The target is a YCII-related domain-containing protein from Actinomycetes.

Target sequence: MKYLLLAYTSANTWTEEDVSAEEVQRICDFYAQFEKELTESGEWVGSEGLADPSHTRTVRKVGGAPVATDGPYVEAKETLVSFSIVDVASYDRAVEIAARVVDFTGETIEVRPVMQVDFGGDD

Starting nanobody, numbered sequentially along the chain: QVQLVESGGGSVQAGGSLRLSCAASGQTSGIFIVGWFRQAPGKEREGVAALFTSSGKAYYADSVKGRFTVSLDNAKNTVYLQMNSLKPEDTALYYCAALEGHENYGPPGVTGVYWGQGTQVTVSA

Backbone model:
């Protein structure tokens, strides 16, 4: 079953410690190992990073017509920066995967099941 | 998706120089850090240098400071590692990696990582 992982964070700067070659290596090693494990287990579907929030536009109906405005629909303290999809045996497994990322990065991840269409019947 | 291809590896005598290239293709607009890494047989991979693509600011491991220089050619989507005064202990498989995301969010702003396949550098005494 597929789960959507929505990653949120707030604006921060890279400190001098964060930009060191050692810390860049730590980041690269985490993602390399993470994707390798999930790809080998068949649990990795994919991910995409999103453009800077300043490129966000919201389209909604106003006075019976669609209207586009700059910025996100909901003002929030944290910004959506990426999404991932995993295909796993249970919701608990999807949460466990998200927890690994949260523990490493400190970002917040919303985990939501993707609705699955079943054409196979009810047996 | 981003593909990275390293080139420029080879054999050189101690004290010599080599220039490695990391050529990027695909959707490169989101790449904000490119790093150089190396792994010698039986050793853990170590970071060598990192470059912020927006500013050109570079960071180096202590073991290579003053000998290695990283640079960016935006027109070619290529990052270079100039290696001077090479030593036998610099012998390793050298990789580049690219971090995708937004630098304005610190480390949590990383949304993807891409690796090259590596290029061998051998420094003989």
């Amino acid at each position: 079953m597929k789960y959507l992982l929505l990653a949120y964070t707030s604006a921060n700067t890279w400190t001098e410690e964060d930009v060191s070659a050692e810390e860049v290596q730590r980041i690269c090693d985490f993602y390399a190992q993470f994707e390798k494990e999930l790809t080998e287990s068949g649990e990795w579907v994919g991910s995409e990073g999103l453009a800077d929030p300043s490129h966000t536009r919201t389209v909604r109906k106003v006075g019976g017509a669609p209207v586009a405005t700059d910025g996100p629909y909901v003002e929030a303290k944290e910004t959506l920066v990426s999404f991932s999809i995993v295909d796993v045996a249970s919701y608990d497994r999807a949460v466990e995967i998200a927890a690994r990322v949260v523990d490493f990065t400190g970002e917040t991840i919303e985990v939501r099941p993707v609705m699955q269409v079943d054409f196979g019947g009810d047996d | 998706q981003v593909q990275l291809v390293e080139s420029g590896g080879g054999s050189v005598q101690a004290g010599g120089s080599l220039r490695l290239s990391c050529a990027a293709s695909g959707q490169t607009s989101g790449i904000f850090i490119v790093g150089w890494f190396r792994q010698a047989p039986g050793k853990e991979r170590e970071g060598v240098a990192a470059l912020f693509t927006s500013s050109g600011k570079a960071y180096y491991a202590d073991s290579v400071k003053g000998r290695f220089t990283v640079s960016l050619d935006n027109a070619k989507n290529t990052v270079y590692l100039q290696m001077n005064s090479l030593k036998p202990e610099d012998t390793a498989l050298y990789y580049c990696a690219a971090l995708e995301g937004h630098e304005n969010y610190g480390p949590p702003g990383v949304t993807g990582v891409y690796w090259g396949q590596g290029t061998q550098v051998t420094v003989s005494a």

Every structure and binding outcome here is predicted, not measured.

Would tyrosine 105 to leucine with glycine 106 to methionine be an affinity-maturing change? In the binder's CDR3, Tyr105 covers target Thr9, Ser10, Ala11, Thr79 and Val81, and both residues make backbone hydrogen bonds with target Asn12.

Result: No, predicted affinity erodes. The variant has no reliable pose, so neither edit can be singled out.

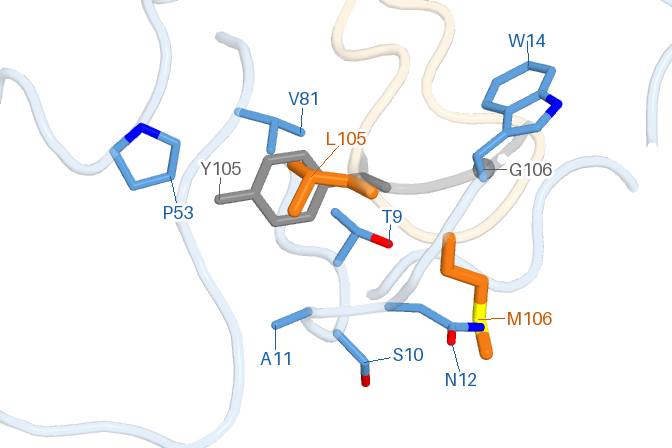
Edits at 105 and 106 near target Thr9 and Asn12, with old side chains gray, new ones orange and target residues blue. Here and below, any dashes link polar atoms that lie close in one sampled model; a bond that most other predictions lack is treated as absent in the text.

Do leucine 99 to histidine and proline 108 to threonine, both in CDR3, reduce affinity? Leu99 lies against target Val24, Ile27 and Cys28, and Pro108 against target Thr9.

Result: Yes, predicted affinity decreases, and the placement is again uncertain. Polar histidine may suit that hydrophobic helix face poorly.

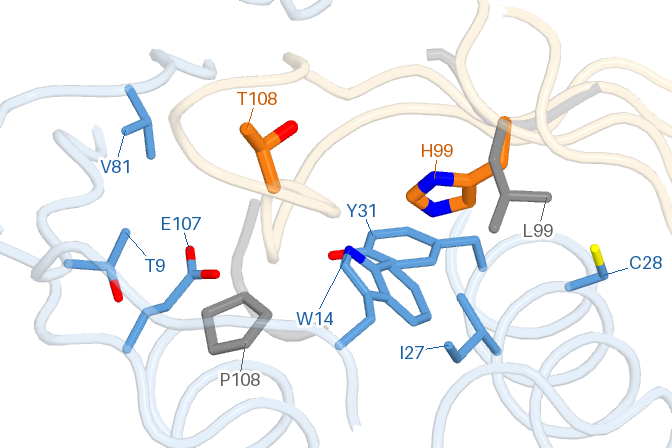
Edits at 99 and 108, overlaid on the earlier pose near target Ile27 and Thr9.

Does phenylalanine 52 to arginine bring stronger binding? This CDR2 ring touches target Trp14 and Val19.

Result: Yes, much stronger binding is predicted, and this variant becomes the incumbent. Arg52 still leans on Trp14 and adds a hydrogen bond to its backbone, while binder Ile33 picks up Val19. A long stem with a polar tip probably satisfies both the ring and the backbone.

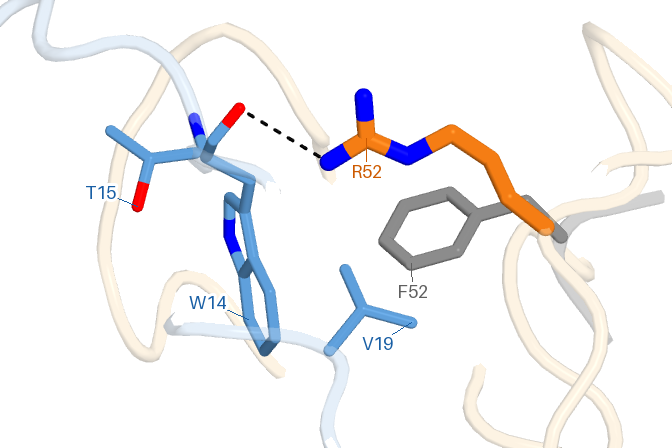
Phenylalanine 52 to arginine beside target Trp14, Thr15 and Val19.

Would arginine 52 to serine with glycine 106 to aspartate mature affinity? Arg52 holds target Trp14, while Gly106 now only grazes target Ser10, Asn12 and Trp14.

Result: No, computed affinity erodes. Ser52 bonds to target Glu16, and Asp106 makes backbone bonds to target Thr9 and Ser10. These may not repay the lost hold on Trp14.

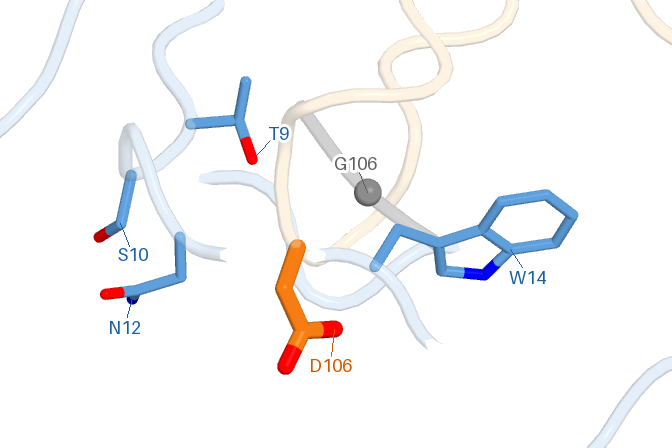
Glycine 106 to aspartate near target Thr9, Ser10 and Asn12.

Do tyrosine 105 to leucine, glycine 106 to methionine and threonine 111 to leucine reduce affinity? Tyr105 spans target Thr9 to Ala11 and Pro53, Gly106 makes little contact, and CDR3's Thr111 meets target Gly49, Val81 and Ser82.

Result: Yes, modelled affinity decreases. Leu111 keeps the same partners and Met106 reaches target Trp14, but Leu105 loses Ser10 and Pro53, perhaps because it covers less surface.

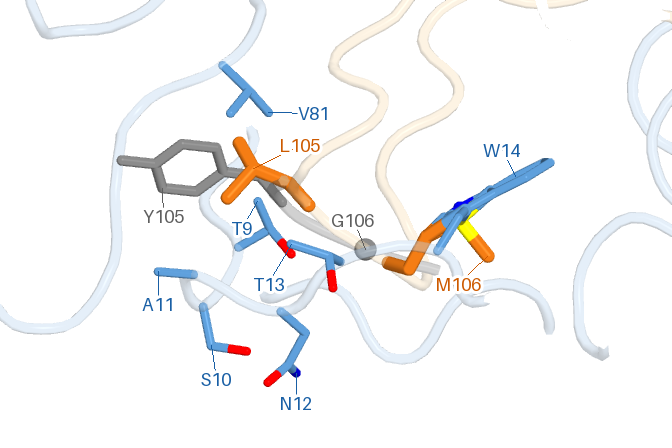
Edits at 105 and 106 near target Thr9, Ala11 and Trp14.

Do histidine 102 to valine and proline 108 to tyrosine strengthen binding? In CDR3, His102 bonds to the backbone of target Leu50 and touches Ala51 and Val81. Pro108 contacts target Trp14 and Thr105.

Result: No, predicted binding weakens sharply. Tyr108 reaches target Phe104, but valine's side chain cannot hydrogen-bond, and binder Arg52 loses its bond to Trp14. Either loss could matter.

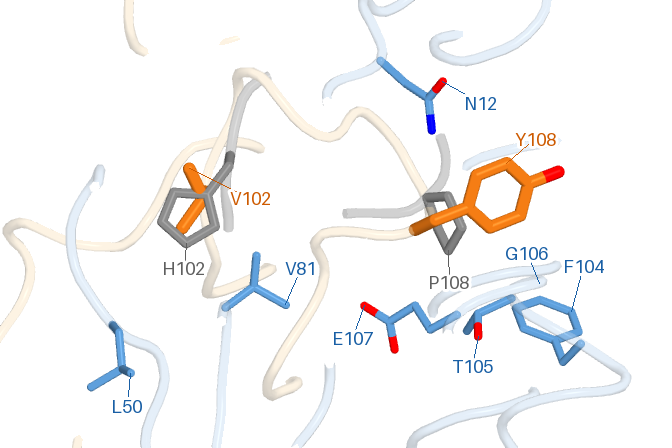
Edits at 102 and 108 near target Leu50, Phe104 and Thr105.

Would glutamate 103 to tyrosine mature affinity? This CDR3 residue pairs backbone to backbone with target Trp14.

Result: No, predicted affinity erodes severely, and no dependable pose emerges. A backbone bond does not explain a side-chain preference, though the bulky ring may disturb the loop.

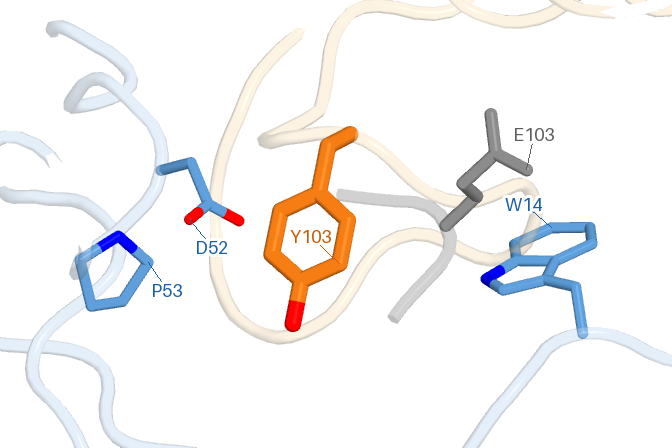
Glutamate 103 to tyrosine, overlaid on the earlier pose near target Trp14 and Asp52.

Do tyrosine 59 to phenylalanine and glycine 106 to glutamate reduce affinity? CDR2's Tyr59 rests on target Glu16, Val19 and Ser20, while Gly106 skims the target loop around Asn12.

Result: Yes, computed affinity decreases. Phe59 loses Glu16. Glu106 gains backbone bonds to target Thr9 and Ser10 but sits near target Glu17, where like charges may repel.

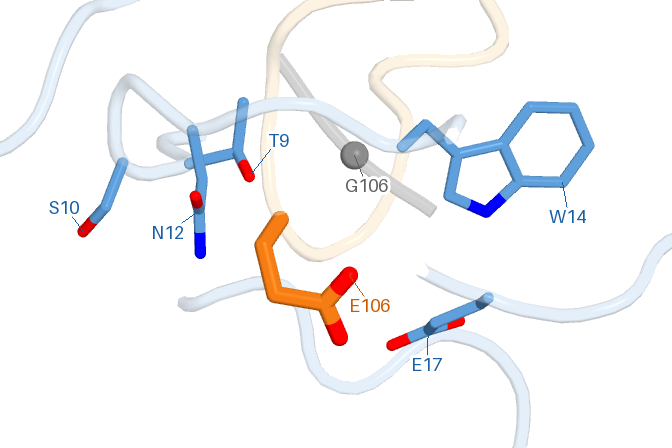
Glycine 106 to glutamate near target Thr9, Ser10 and Glu17.

Do leucine 99 to isoleucine, proline 108 to glycine and glycine 112 to arginine strengthen binding? Leu99 touches target Val24 and Cys28, Pro108 meets target Trp14 and Thr105, and CDR3's Gly112 has no lasting partner.

Result: Yes, stronger binding is predicted, and all three edits enter the incumbent. Ile99 contacts target Ile27 and Cys28, Gly108 makes only glancing contact, and Arg112 bonds to target Ser47 and forms a salt bridge with Glu48. Charge pairing may help, but no edit is tested alone.

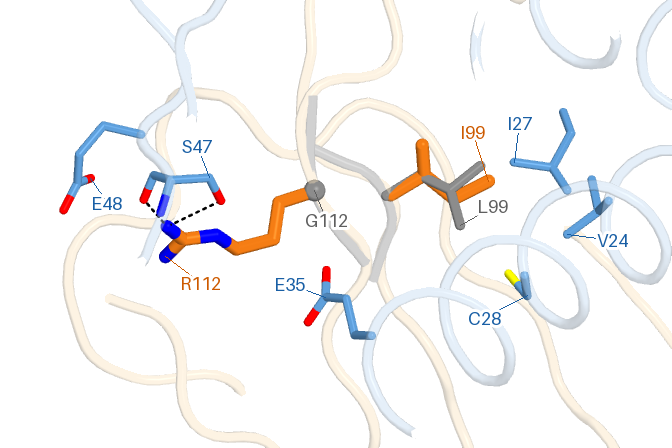
Edits at 99 and 112 near target Ile27, Cys28, Ser47 and Glu48.

Would tyrosine 59 to isoleucine, arginine 112 to glutamine and valine 113 to glutamate mature affinity? Tyr59 bonds to target Glu16 and covers Val19 and Ser20, Arg112 holds target Ser47 and Glu48, and CDR3's Val113 touches target Cys28 and Tyr31.

Result: No, modelled affinity erodes greatly. Ile59 meets only target Asp18, Gln112 loses its partners, and Glu113 approaches target Glu35. Lost contacts and repulsion probably add up.

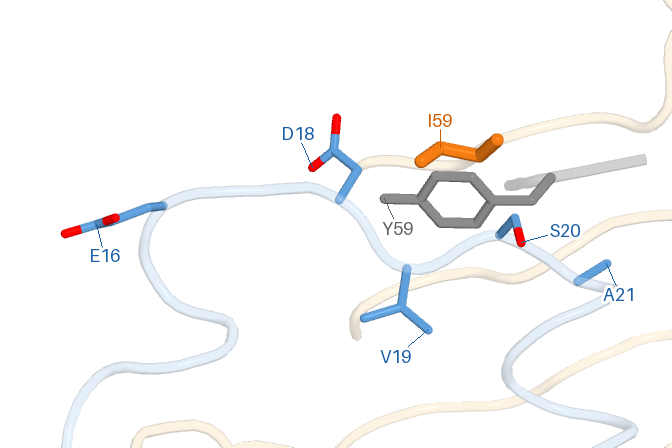
Tyrosine 59 to isoleucine near target Glu16, Asp18 and Val19.

Do alanine 50 to glycine and proline 107 to leucine reduce affinity? CDR2's Ala50 touches target Val24, and CDR3's Pro107 touches target Trp14.

Result: No, predicted affinity increases, and this pair joins the incumbent. Leu107 settles against target Ile27, Phe104 and Thr105. Gly50 loses contact, but binder Tyr59 now reaches target Ala21 and Val24. Better hydrophobic packing at either site could be responsible.

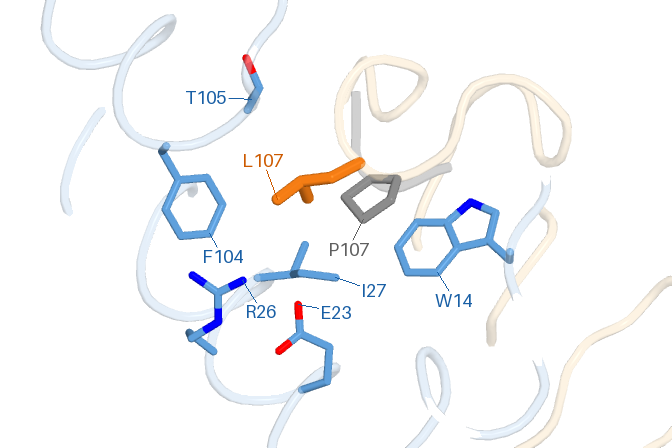
Proline 107 to leucine near target Ile27, Phe104 and Thr105.

Do arginine 52 to valine, isoleucine 99 to lysine and arginine 112 to lysine strengthen binding? Arg52 lies on target Trp14 and bonds to Thr15's backbone, Ile99 meets target Ile27 and Cys28, and Arg112 now only brushes target Glu35 and Ser47.

Result: No, computed binding weakens, although Lys112 forms a salt bridge with target Glu48. Val52 loses Trp14, and Lys99 brings charge against target Ile27 and Tyr31, both plausible costs.

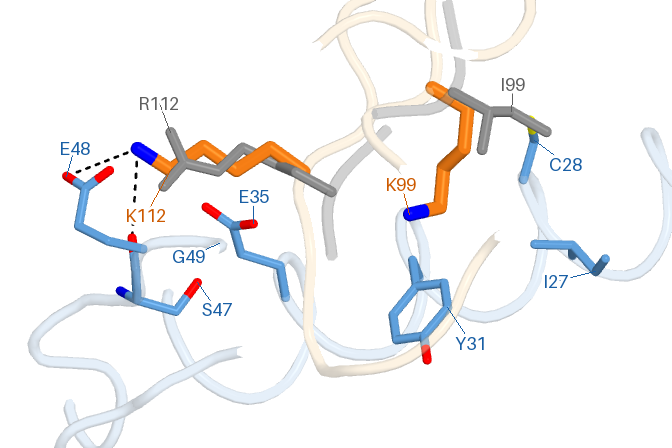
Edits at 99 and 112 near target Ile27, Tyr31 and Glu48.

Would tyrosine 105 to phenylalanine, glycine 106 to threonine and glycine 109 to threonine mature affinity? Tyr105 covers target Thr9 to Ala11 and Thr79, Gly106 makes backbone bonds to target Asn12 and Trp14, and Gly109 grazes target Thr9.

Result: No, predicted affinity erodes. All three new side chains find contacts, but the backbone bonds from binder positions 104 and 106 vanish. That pairing may work best with glycine at 106.

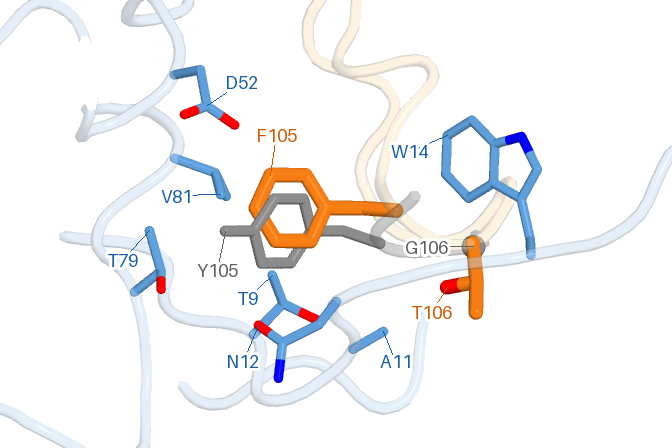
Edits at 105 and 106 near target Thr9, Asn12 and Trp14.

Does glutamate 103 to valine reduce affinity? Glu103 now lies against target Trp14 and bonds to it through the backbone.

Result: Yes, modelled affinity decreases. Val103 scarcely reaches Trp14, and new contacts elsewhere, including a salt bridge from binder Lys57 to target Glu17, apparently cannot compensate.

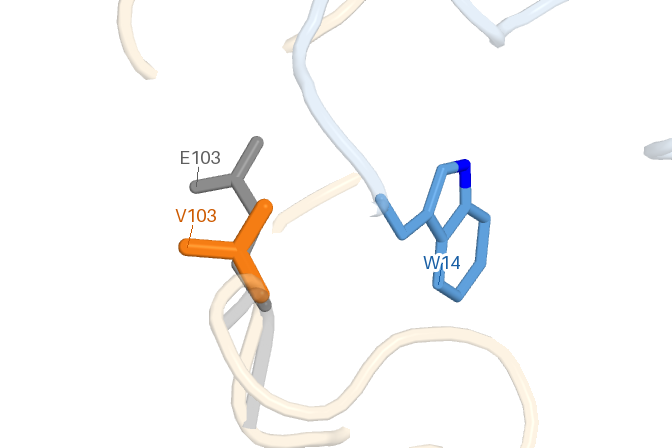
Glutamate 103 to valine beside target Trp14.

Do histidine 102 to threonine, leucine 107 to valine and valine 113 to isoleucine strengthen binding? His102 engages target Leu50, Ala51 and Val81, Leu107 meets target Ile27, Phe104 and Thr105, and Val113 touches target Cys28 and Tyr31.

Result: No, predicted binding weakens. Val107 and Ile113 keep their partners, while Thr102 keeps the Leu50 bond but trades Ala51 and Val81 for target Asp52. These modest changes leave the cause unclear.

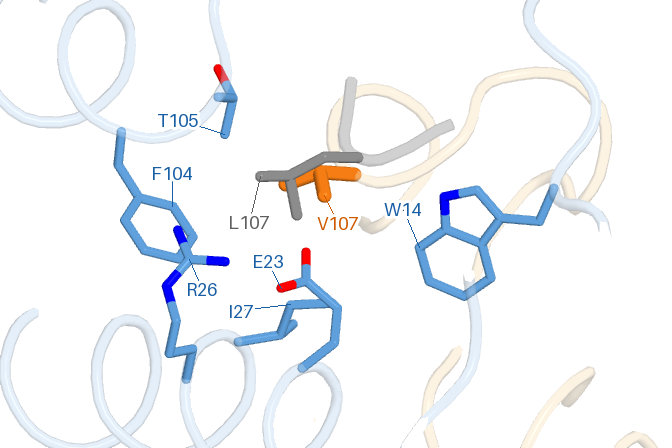
Leucine 107 to valine near target Ile27, Phe104 and Thr105.

Would lysine 57 to arginine, glycine 108 to alanine and arginine 112 to tryptophan mature affinity? CDR2's Lys57 touches target Glu16. Gly108 skims target Thr9 and Glu107, and Arg112 skims target Glu35 and Ser47.

Result: No, computed affinity erodes. Arg57 forms a salt bridge with Glu16, Ala108 contacts Thr9 and Glu107, and Trp112 meets target Glu35 and Trp44. The added contacts do not explain the decline.

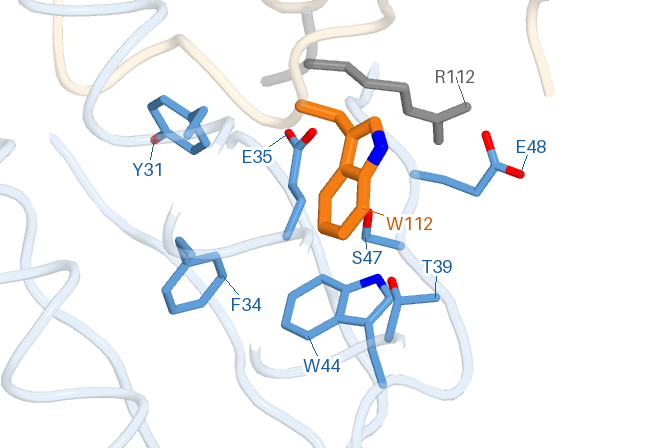
Arginine 112 to tryptophan near target Glu35 and Trp44.

Do glutamate 103 to arginine, asparagine 104 to isoleucine and glycine 106 to serine reduce affinity? Through backbone bonds, Glu103 holds target Trp14, Asn104 holds target Asn12, and Gly106 holds both.

Result: Yes, predicted affinity decreases steeply. All those bonds disappear and the replacements make only faint contact, suggesting that this stretch of CDR3 has lost its fit.

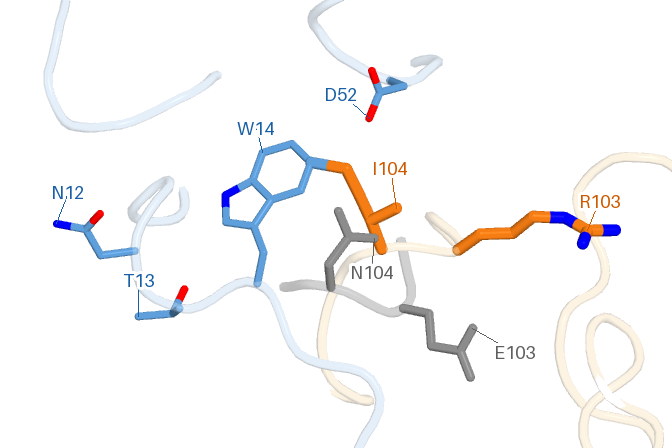
Edits at 103 and 104 near target Asn12 and Trp14.

Do glycine 108 to tyrosine and valine 110 to methionine strengthen binding? Gly108 grazes target Thr9 and Val81, while CDR3's Val110 sits against target Ile27 and Tyr31.

Result: No, modelled binding weakens. Tyr108 meets target Gly49, Val81 and Ser82, and Met110 moves to target Phe34, Trp44, Ser84 and Val86. Binder His102 loses its usual partners, so the added bulk probably displaces the loop.

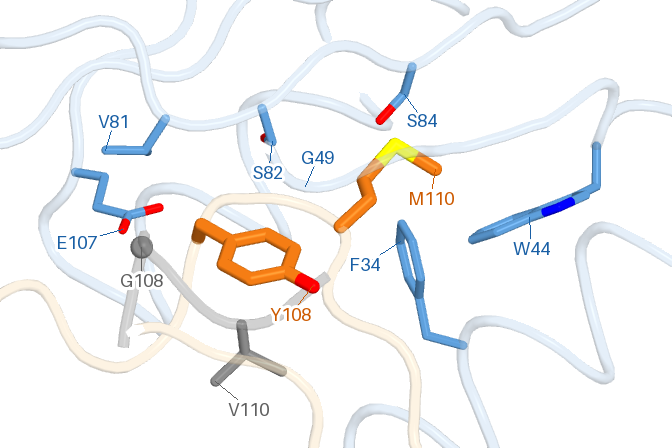
Edits at 108 and 110 near target Val81, Phe34 and Trp44, with the old binder overlaid on the new pose.

The best design carries alanine 50 to glycine, phenylalanine 52 to arginine, leucine 99 to isoleucine, proline 107 to leucine, proline 108 to glycine and glycine 112 to arginine. It has a confident pose and is predicted to bind much more strongly than the start.

Final sequence: QVQLVESGGGSVQAGGSLRLSCAASGQTSGIFIVGWFRQAPGKEREGVAGLRTSSGKAYYADSVKGRFTVSLDNAKNTVYLQMNSLKPEDTALYYCAAIEGHENYGLGGVTRVYWGQGTQVTVSA

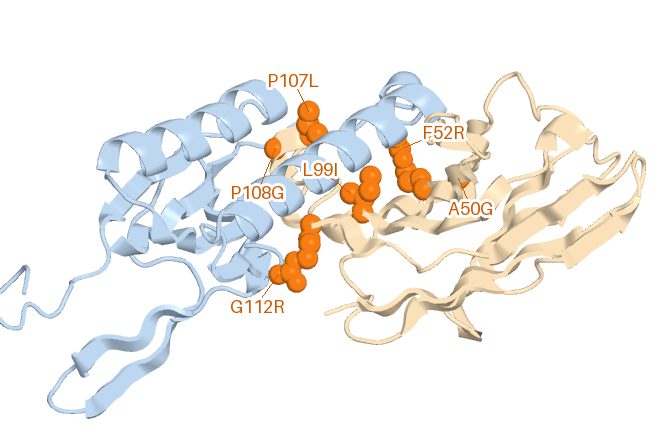
The final complex, target pale blue and binder pale orange, with changed side chains as orange spheres.

What does this target want? Along its loop from Ser10 to Ser20, the predictions favor binder Arg52 and Glu103 against Trp14, backbone bonds to Asn12 from Asn104 and Gly106, and tyrosines at 59 and 105. Only positions 52 and 103 are tested alone, so the other preferences are less certain.

On the target helix bearing Val24, Ile27, Cys28 and Tyr31, they favor hydrophobic binder residues: Phe37, Ile99, Leu107, Val110 and Val113. Binder His102 supplies a hydrogen bond to target Leu50. Arginine is retained at 112, though its salt bridge does not persist in the final model.

The predictions discourage replacing binder Gly106, adding bulk at 108, putting polar or charged groups at 99, and placing acids near target Glu17 or Glu35. They favor preserving CDR3's fit over simply adding contacts.